# Reading an antibody interface, edit by edit

The target is the Activator of Hsp90 ATPase homolog 1-like protein from Bacteroidota, and the binder is an antibody Fv.

Target sequence: MERVKFTSEFICRASPNIVYQFLTDPACLTRWFCDEVDINDQTYTFVWEGSAEIAELIEDKEGVMVRFAWEDADDDDEYLEFSITKSPVTGETIVYVTDFADDDEVDDQRALWESQLQRMKAKMGG

Starting design: VH: QVQLVQSGAEVKKPGASVKVSCKAFGYTFTLYSIHWVRQAPGQGLEWVGWIRPNSGKTNYAQKFQGRVTMTRDTSISTAYMELSRLRSDDTAVYYCARVRARRKQLAIWGQGTMVTVSS VL: DIQMTQSPSSVSASVGDRVTIACRASESISKKLNWYQQRPGKAPQLLIYAASRLRSGVPSRFSGSGSGTDFTLTINSLQPEDFATYYCQQYFSKSWTFGGGTKLEIK

Predicted structure:
Amino acid sequence: MERVKFTSEFICRASPNIVYQFLTDPACLTRWFCDEVDINDQTYTFVWEGSAEIAELIEDKEGVMVRFAWEDADDDDEYLEFSITKSPVTGETIVYVTDFADDDEVDDQRALWESQLQRMKAKMGG
Amino acid sequence: QVQLVQSGAEVKKPGASVKVSCKAFGYTFTLYSIHWVRQAPGQGLEWVGWIRPNSGKTNYAQKFQGRVTMTRDTSISTAYMELSRLRSDDTAVYYCARVRARRKQLAIWGQGTMVTVSS
Amino acid sequence: DIQMTQSPSSVSASVGDRVTIACRASESISKKLNWYQQRPGKAPQLLIYAASRLRSGVPSRFSGSGSGTDFTLTINSLQPEDFATYYCQQYFSKSWTFGGGTKLEIK
């Protein structure tokens, strides 16, 4: 199987600082991303349906970008990244999600991110 | 709560086909793969394959290629597994199971469907 | 397909014993290994994932270890509810495979 890097784009009204808060704060993360999360230093332990996934926050630029490295990633070079910018045209916030998946799973992983980011958008008020 | 509910037991003759259903509750059906796993009486677990409900894409274990067909109806959140040209050694409990969010672990299992193939 | 070989196929043990179950893959699977517990008449339940991570609510007497081709499940201080069949399963390849199972019986 070939691992493929892909990026998906999402638009919301929330400011970059609010989006950043929803990507890093445990009280916000449990509203859209995971069932539970525990943070110790830069180590995030996310829980879904009774199972924990451990990630390190390896890049952290407040209001701009966060990057997580999964402890059990297929390759040390893989990551989950969120980057945040403003549209120069509309002034809306653009969130880019960069992830990795097997080549035959990319479309399904994009759909999962679309669903998850729509949940985040709803919790942020649009 | 997240739940998978399967259709009832089936008794079939050799050469027939069987179609087992798996109805999903409590989550967005199209976002998670559904796997099928079987277990003959007194035997171990055997992976049959998966279906991605969003796209309808499937992946079957080589042993079942050409005899198994997995489908879904997204309007009723239901996955199906059909096994054709049944043999007596297809007698097994057939489970549907859903992966954990974003991961490849079968965390949610249906109750199982007994399929008995006898002459 | 990647073959998963479990040993022993069955083990008899007493409450309080320490039990170790082995699982060997025919080729390296990194840490892409799950362990399932199946009690008689029930669907399997996920116990350990990524070779060594316990599912929430799984007692700490369970542990998993290994990487590459050789993996173990260890139960320290066996309890009555632990008498079940245990299966390893690889998810490294597109074609998933289970081990043959290890039946843990009361002595």
């Amino acid at each position: 199987m070939e691992r493929v890097k892909f990026t998906s784009e999402f638009i919301c009204r929330a400011s970059p600082n609010i989006v950043y808060q929803f990507l890093t704060d445990p009280a916000c993360l449990t509203r859209w991303f995971c069932d539970e999360v525990d943070i110790n230093d830069q180590t995030y332990t996310f829980v879904w349906e009774g199972s924990a996934e451990i990630a390190e926050l390896i890049e952290d630029k407040e209001g701009v970008m966060v990057r997580f490295a999964w402890e059990d990633a297929d390759d040390d070079d893989e990551y989950l990244e969120f980057s945040i910018t403003k549209s120069p045209v509309t002034g809306e916030t653009i969130v880019y999600v960069t992830d990795f998946a097997d080549d035959d799973e990319v479309d399904d992983q994009r759909a999962l991110w679309e669903s998850q980011l729509q949940r985040m958008k709803a919790k942020m008020g649009g | 709560q997240v739940q998978l509910v399967q259709s009832g037991a089936e008794v079939k003759k050799p050469g027939a086909s069987v179609k087992v259903s798996c109805k999903a509750f409590g989550y967005t059906f199209t976002l998670y793969s559904i796997h099928w796993v079987r277990q003959a009486p007194g035997q171990g677990l055997e992976w049959v394959g998966w279906i991605r409900p969003n796209s309808g894409k499937t992946n079957y274990a080589q042993k079942f290629q050409g005899r198994v067909t997995m489908t879904r109806d997204t309007s009723i959140s239901t996955a199906y597994m059909e096994l054709s040209r049944l043999r007596s050694d297809d007698t097994a409990v057939y489970y549907c199971a859903r992966v954990r969010a974003r991961r490849k672990q079968l965390a949610i299992w249906g109750q199982g469907t007994m399929v008995t193939v006898s002459s | 397909d990647i073959q998963m070989t479990q040993s022993p196929s069955s083990v008899s043990a007493s409450v309080g014993d320490r039990v170790t179950i082995a699982c060997r893959a025919s080729e390296s699977i990194s840490k892409k290994l799950n362990w399932y517990q199946q009690r008689p008449g029930k669907a399997p339940q996920l116990l350990i994932y990524a070779a060594s991570r316990l599912r929430s609510g799984v007692p700490s007497r369970f542990s998993g270890s290994g990487s590459g081709t050789d993996f173990t499940l260890t139960i320290n201080s066996l309890q009555p509810e632990d008498f079940a069949t245990y299966y390893c399963q690889q998810y490294f390849s597109k074609s998933w495979t289970f081990g043959g199972g290890t039946k843990l019986e009361i002595k």

The site is strongly acidic. One stretch runs from a loop bearing Asp104 and Glu105 into a helix presenting Asp108, Ala111 and Leu112. Another spans the strands and loop from Trp48 to Ile54, with Glu71 and Asp74 also contributing.

Binder residues carry VH or VL and are numbered sequentially along each chain; unprefixed residues belong to the target. Each variant is built on the best design so far, called the baseline. All structures and binding outcomes here are computed, and none has been measured.

## 1. VH p.Arg100Thr

Compared with the starting baseline, the binder carrying VH p.Arg100Thr shows a large loss of predicted affinity. This CDR-H3 arginine hydrogen-bonds to Ser51 and forms a salt bridge with Glu53. Threonine probably lacks the reach and charge to replace it, though the variant cannot be placed reliably.

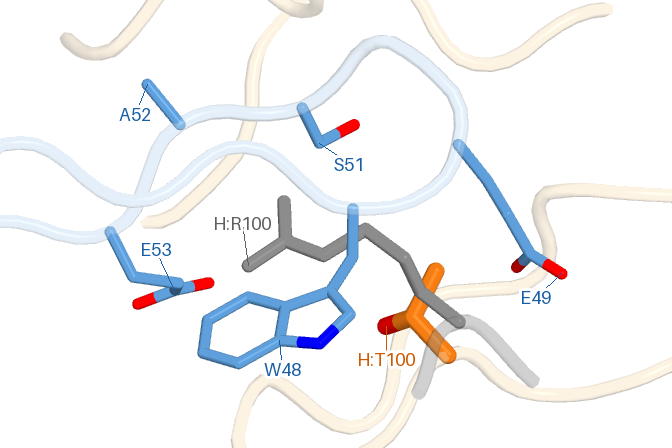
VH p.Arg100Thr is overlaid on the baseline pose near Trp48, Ser51 and Glu53, with the old side chain gray, the new one orange and target residues blue. Dashes in these pictures mark polar contacts in a single prediction; the text follows the consensus of the predictions, so the two can differ.

## 2. VH p.Tyr32Phe/VL p.Tyr49Asn

In silico, VH p.Tyr32Phe/VL p.Tyr49Asn should lower affinity. VH Tyr32 only grazes Leu112, whereas the framework residue VL Tyr49 rests against Ser51 and hydrogen-bonds to the Ala52 backbone. Shortening the latter is a plausible cause, but the edits come together and the resulting pose is uncertain.

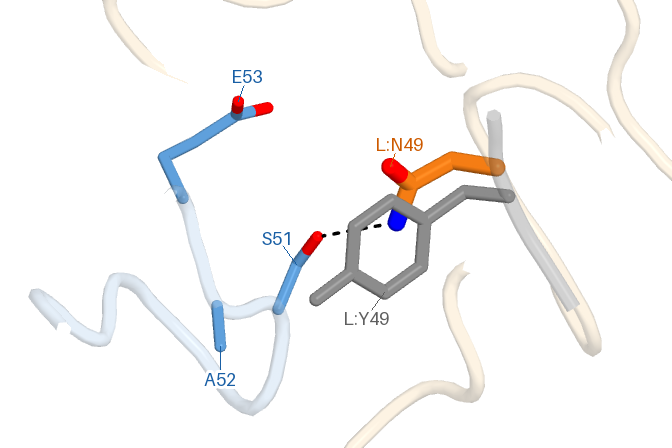
VL p.Tyr49Asn is shown with Ser51, Ala52 and Glu53.

## 3. VH p.Arg52Val

The predicted effect of VH p.Arg52Val is to reduce binding. The CDR-H2 arginine forms salt bridges with Asp104, Glu105 and Asp108. No dependable pose emerges for valine, which may suffer from offering these acids no polar partner.

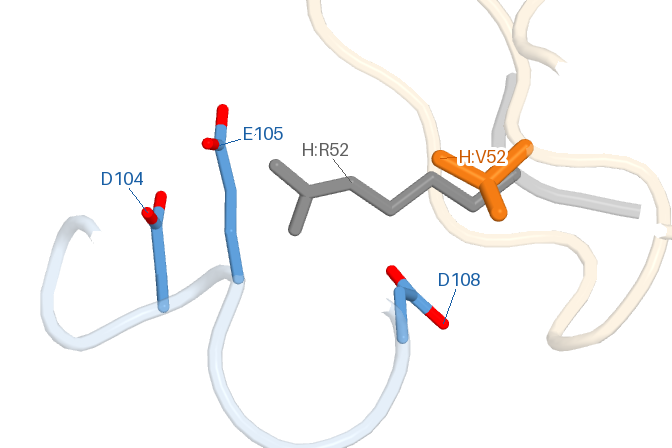
VH p.Arg52Val is shown with Asp104, Glu105 and Asp108.

## 4. VL p.Lys94Met

Against the baseline, the binder carrying VL p.Lys94Met loses predicted affinity. The CDR-L3 lysine lies against Met1 and pairs with Asp104. Methionine is similarly long but neutral, which suggests the charge matters, although the new contacts are unresolved.

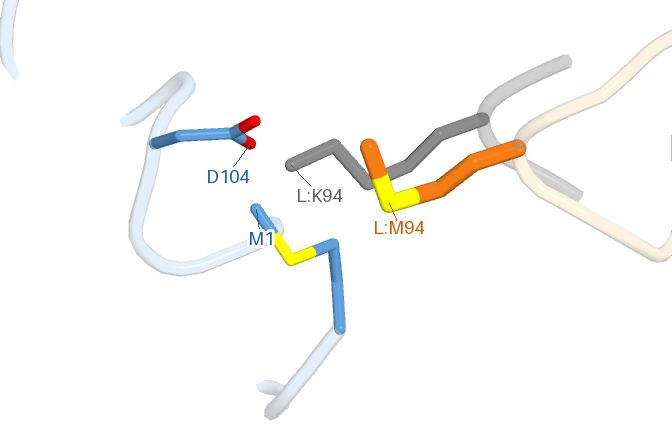
VL p.Lys94Met is shown with Met1 and Asp104.

## 5. VH p.Lys104Tyr

By computation, VH p.Lys104Tyr should lower affinity sharply. This CDR-H3 lysine forms salt bridges with Asp102 and Glu105. A bulky, neutral ring probably suits those carboxylates poorly, but there is no trustworthy pose to check.

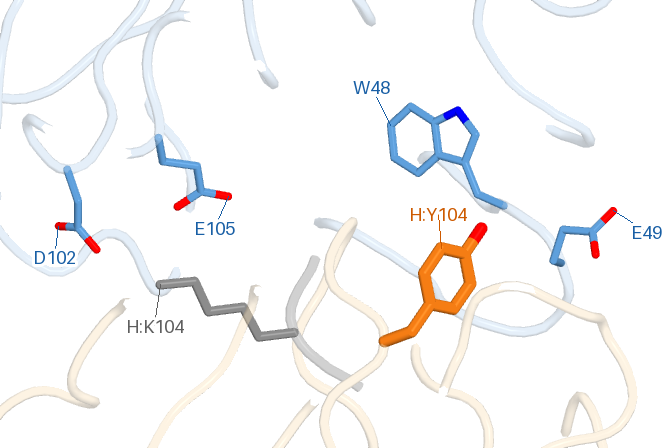
VH p.Lys104Tyr is shown with Trp48, Glu49, Asp102 and Glu105.

## 6. VH p.Tyr32Ile/VL p.Arg53Tyr

The VH p.Tyr32Ile/VL p.Arg53Tyr variant does essentially nothing to predicted binding. VH Ile32 gives up a marginal contact with Leu112. VL Tyr53 replaces the Glu71 salt bridge with a hydrogen bond and packing. Elsewhere, VL Arg55 settles against Ser51, while CDR-H3 loses contacts with Trp48 and Ser51. Gains and losses may cancel, and the baseline stays.

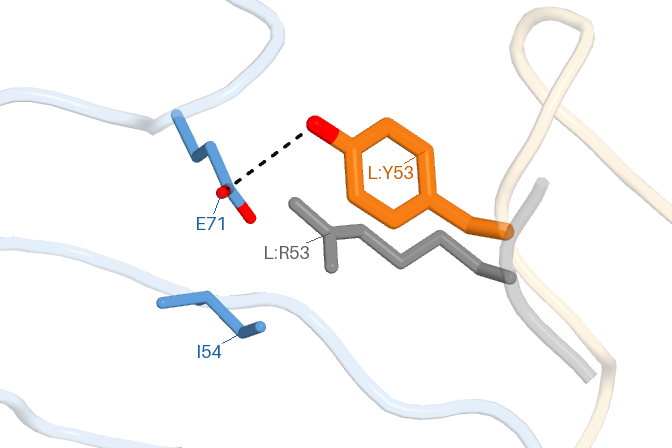
VL p.Arg53Tyr is shown with Ile54 and Glu71.

## 7. VH p.Asn54Arg/VL p.Lys94Met

Relative to the baseline, the binder carrying VH p.Asn54Arg/VL p.Lys94Met shows a drop in modelled affinity. VH Asn54 only brushes Asp108 and Ala111, while VL Lys94 pairs with Asp104. The new pose is uncertain, and since the VL edit is unfavorable alone, the arginine's contribution is unclear.

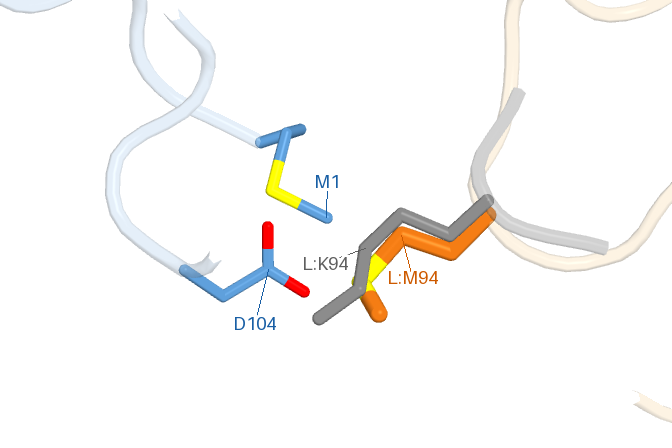
VL p.Lys94Met is shown with Met1 and Asp104.

## 8. VH p.Ala101Leu

In silico, VH p.Ala101Leu should raise affinity. The CDR-H3 alanine touches Trp48, whereas leucine lies against Asp108 on the helix. VH Arg100 loses its Ser51 hydrogen bond and VH Arg102 its Trp48 contact, but the larger side chain may bury enough surface to compensate. This becomes the baseline.

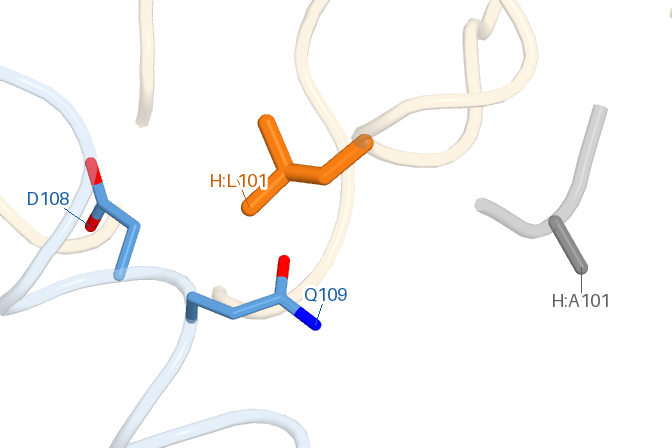
VH p.Ala101Leu is shown with Asp108 and Gln109, the old binder overlaid on the new pose.

## 9. VH p.Arg103Pro

The expected effect of VH p.Arg103Pro is to improve binding. Arginine contacts Trp48 and forms a salt bridge with Glu53; proline keeps only packing against Glu53. Neighboring VH Arg102 takes over that salt bridge and also meets Trp70, so proline's rigid ring may shape CDR-H3 favorably. The edit is carried forward.

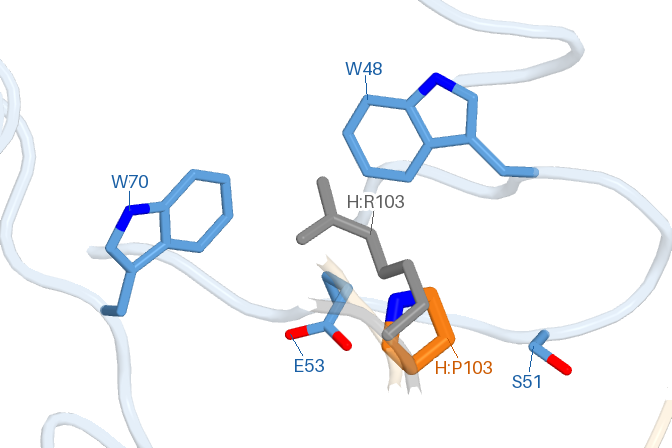
VH p.Arg103Pro is shown with Trp48, Ser51, Glu53 and Trp70.

## 10. VL p.Arg53Pro

Compared with the new baseline, the binder carrying VL p.Arg53Pro loses computed affinity. The CDR-L2 arginine leans on Ile54 and pairs with Glu71, while proline makes no lasting contact. Tyrosine kept hold of Glu71 in variant 6, so reaching that acid may matter more than carrying a charge.

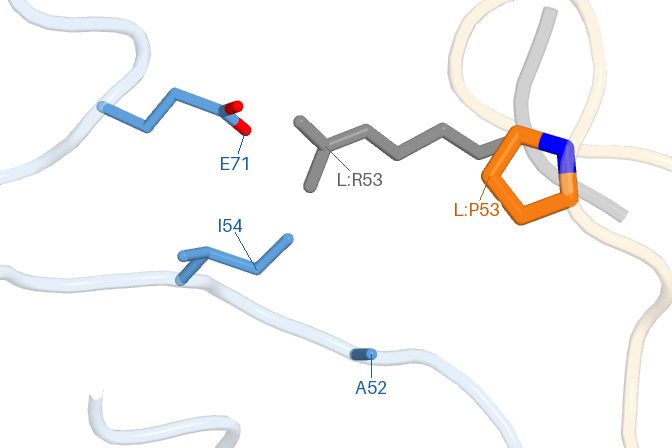
VL p.Arg53Pro is shown with Ala52, Ile54 and Glu71.

## 11. VH p.Arg52Ser/VL p.Leu54His

In the model, VH p.Arg52Ser/VL p.Leu54His should raise affinity greatly. VH Ser52 trades arginine's salt bridges for a hydrogen bond to Asp108, and VH Leu101 gains packing against Glu105 and Leu112. VL residue 54 skims Gly50 both before and after.

Serine may make room for closer packing while keeping the polarity valine lacked, although neither edit is tested alone. Both enter the baseline.

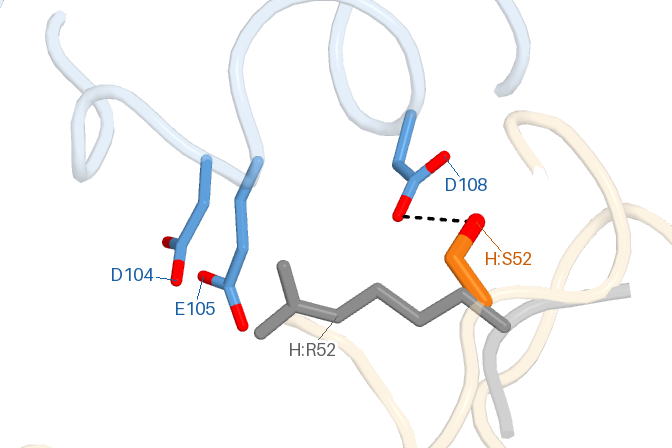
VH p.Arg52Ser is shown with Asp104, Glu105 and Asp108.

## 12. VH p.Ser55Gly/VL p.Arg55Gly

The VH p.Ser55Gly/VL p.Arg55Gly variant is predicted to reduce binding severely. VH Ser55 grazes Asp108, VL Arg55 skirts Glu49 through Ser51, and neither glycine holds a contact. The damage may be indirect: VH Asn54 loses its hydrogen bond to Asp108, VL Ser56 its backbone bond to Gly50, and VH Leu101 its Leu112 contact. A salt bridge gained between VH Lys104 and Asp102 apparently cannot compensate.

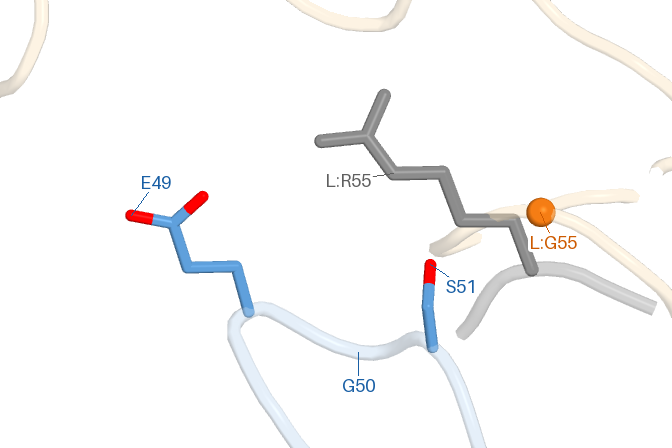
VL p.Arg55Gly is shown with Glu49, Gly50 and Ser51.

## 13. VH p.Asn54Arg

Against the baseline, the binder carrying VH p.Asn54Arg shows a steep fall in predicted affinity. By now the asparagine hydrogen-bonds to Asp108 and the Asp107 backbone. Arginine merely brushes Ala111, the pose shifts, and VH Lys57 and VH Leu101 lose packing. Even on an acidic surface, added positive charge seems no substitute for fit.

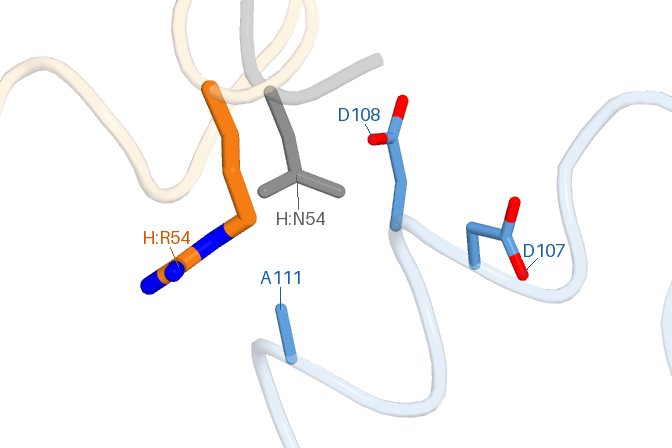
VH p.Asn54Arg is shown with Asp107, Asp108 and Ala111.

## 14. VH p.Arg100Glu

In silico, VH p.Arg100Glu should lower affinity greatly. In this baseline the arginine rests on Trp48, whereas glutamate hardly reaches Glu49. VH Arg98 loses its Glu49 salt bridge and VH Leu101 comes away from Glu105 and Asp108, despite new salt bridges elsewhere. Repulsion between acids may unsettle the loop.

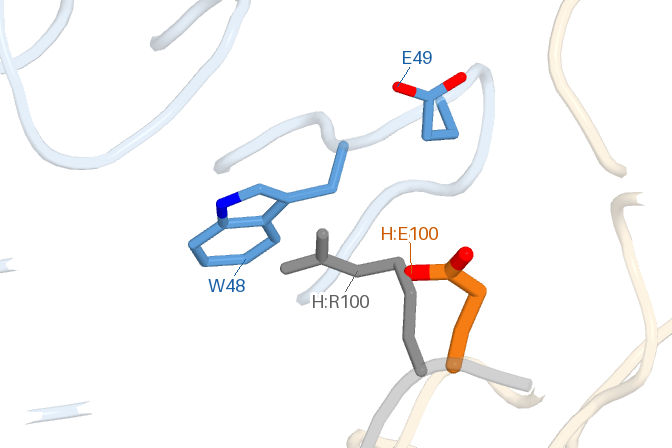
VH p.Arg100Glu is shown with Trp48 and Glu49.

## 15. VH p.Ser52Phe

The computed effect of VH p.Ser52Phe is to weaken binding sharply. Phenylalanine presses against Asp108 but cannot supply serine's hydrogen bond. Covering a carboxylate with a large nonpolar ring is probably costly.

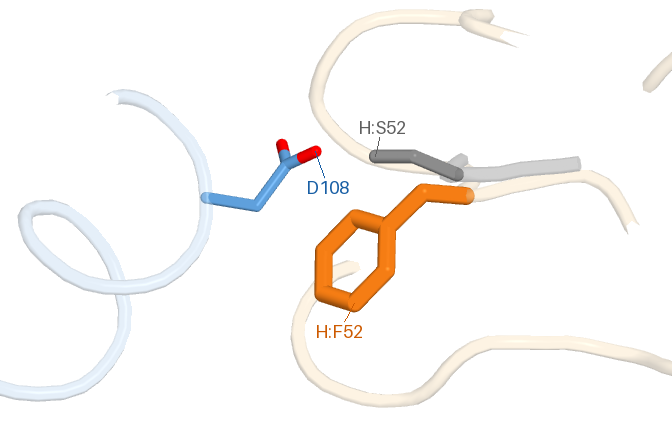
VH p.Ser52Phe is shown with Asp108.

## 16. VH p.Ser55Gly

Relative to the baseline, the binder carrying VH p.Ser55Gly shows a large loss of modelled affinity. Both residues make only glancing contact with Asp108, yet VH Asn54 again loses its bond to that acid, even as VH Lys104 gains Asp102. Glycine may loosen CDR-H2. This edit could account for variant 12 by itself, leaving the VL edit's effect unknown.

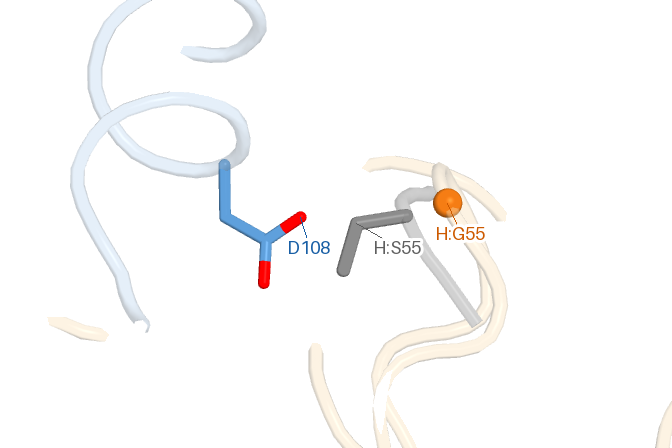
VH p.Ser55Gly is shown with Asp108.

## 17. VH p.Ser52Asn

By computation, VH p.Ser52Asn should lower affinity steeply. The Asp108 hydrogen bond survives, but packing is lost between VH Leu31 and Ser115, VH Lys57 and Asp104, and VH Leu101 and Glu105. Small size therefore seems to matter alongside polarity.

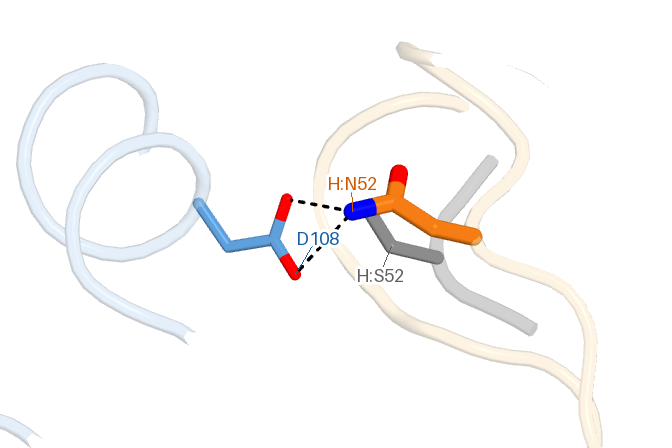
VH p.Ser52Asn is shown with Asp108.

## The overall best design

Variant 11 ranks highest, with a confidently modelled interface and far better predicted binding than the start. It carries VH p.Arg52Ser/p.Ala101Leu/p.Arg103Pro and VL p.Leu54His.

Final sequence: VH: QVQLVQSGAEVKKPGASVKVSCKAFGYTFTLYSIHWVRQAPGQGLEWVGWISPNSGKTNYAQKFQGRVTMTRDTSISTAYMELSRLRSDDTAVYYCARVRLRPKQLAIWGQGTMVTVSS VL: DIQMTQSPSSVSASVGDRVTIACRASESISKKLNWYQQRPGKAPQLLIYAASRHRSGVPSRFSGSGSGTDFTLTINSLQPEDFATYYCQQYFSKSWTFGGGTKLEIK

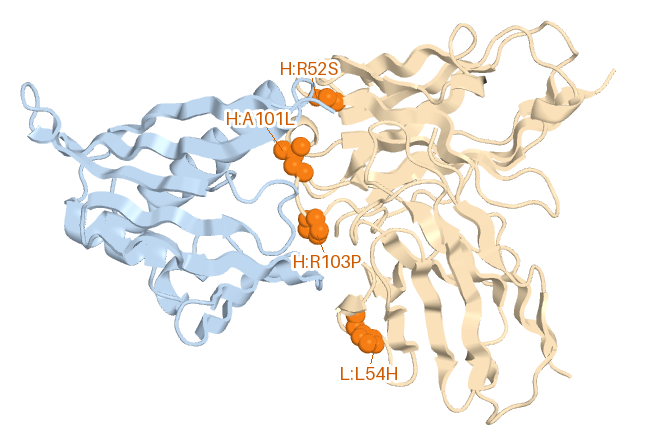
The final complex shows the target in pale blue and the binder in pale orange, with side chains that differ from the start as orange spheres.

## What this target wants

Around Asp108, the predictions favor compact polar side chains: VH Ser52 and VH Asn54 as hydrogen-bond partners, with VH Ser55 apparently in support. Beside them, they favor hydrophobic packing along the helix from VH Leu101, accompanied by the untested VH Leu31.

Positive charge is favored at particular spots, with VH Lys104 facing Glu105 and VL Lys94 facing Asp104. On the strand side, the preferred arrangement has VH Arg100 on Trp48, VH Pro103 beside a VH Arg102 that reaches Glu53, VL Tyr49 at Ala52, and a long polar side chain at VL 53 for Glu71.

The predictions argue against anything bulkier than serine at VH 52, arginine at VH 54, glycine at VH 55, a short or acidic residue at VH 100, proline at VL 53, and neutral replacements for either lysine. Acidic as this target is, the best design sheds two arginines, so charge appears to help only where the side chain also fits.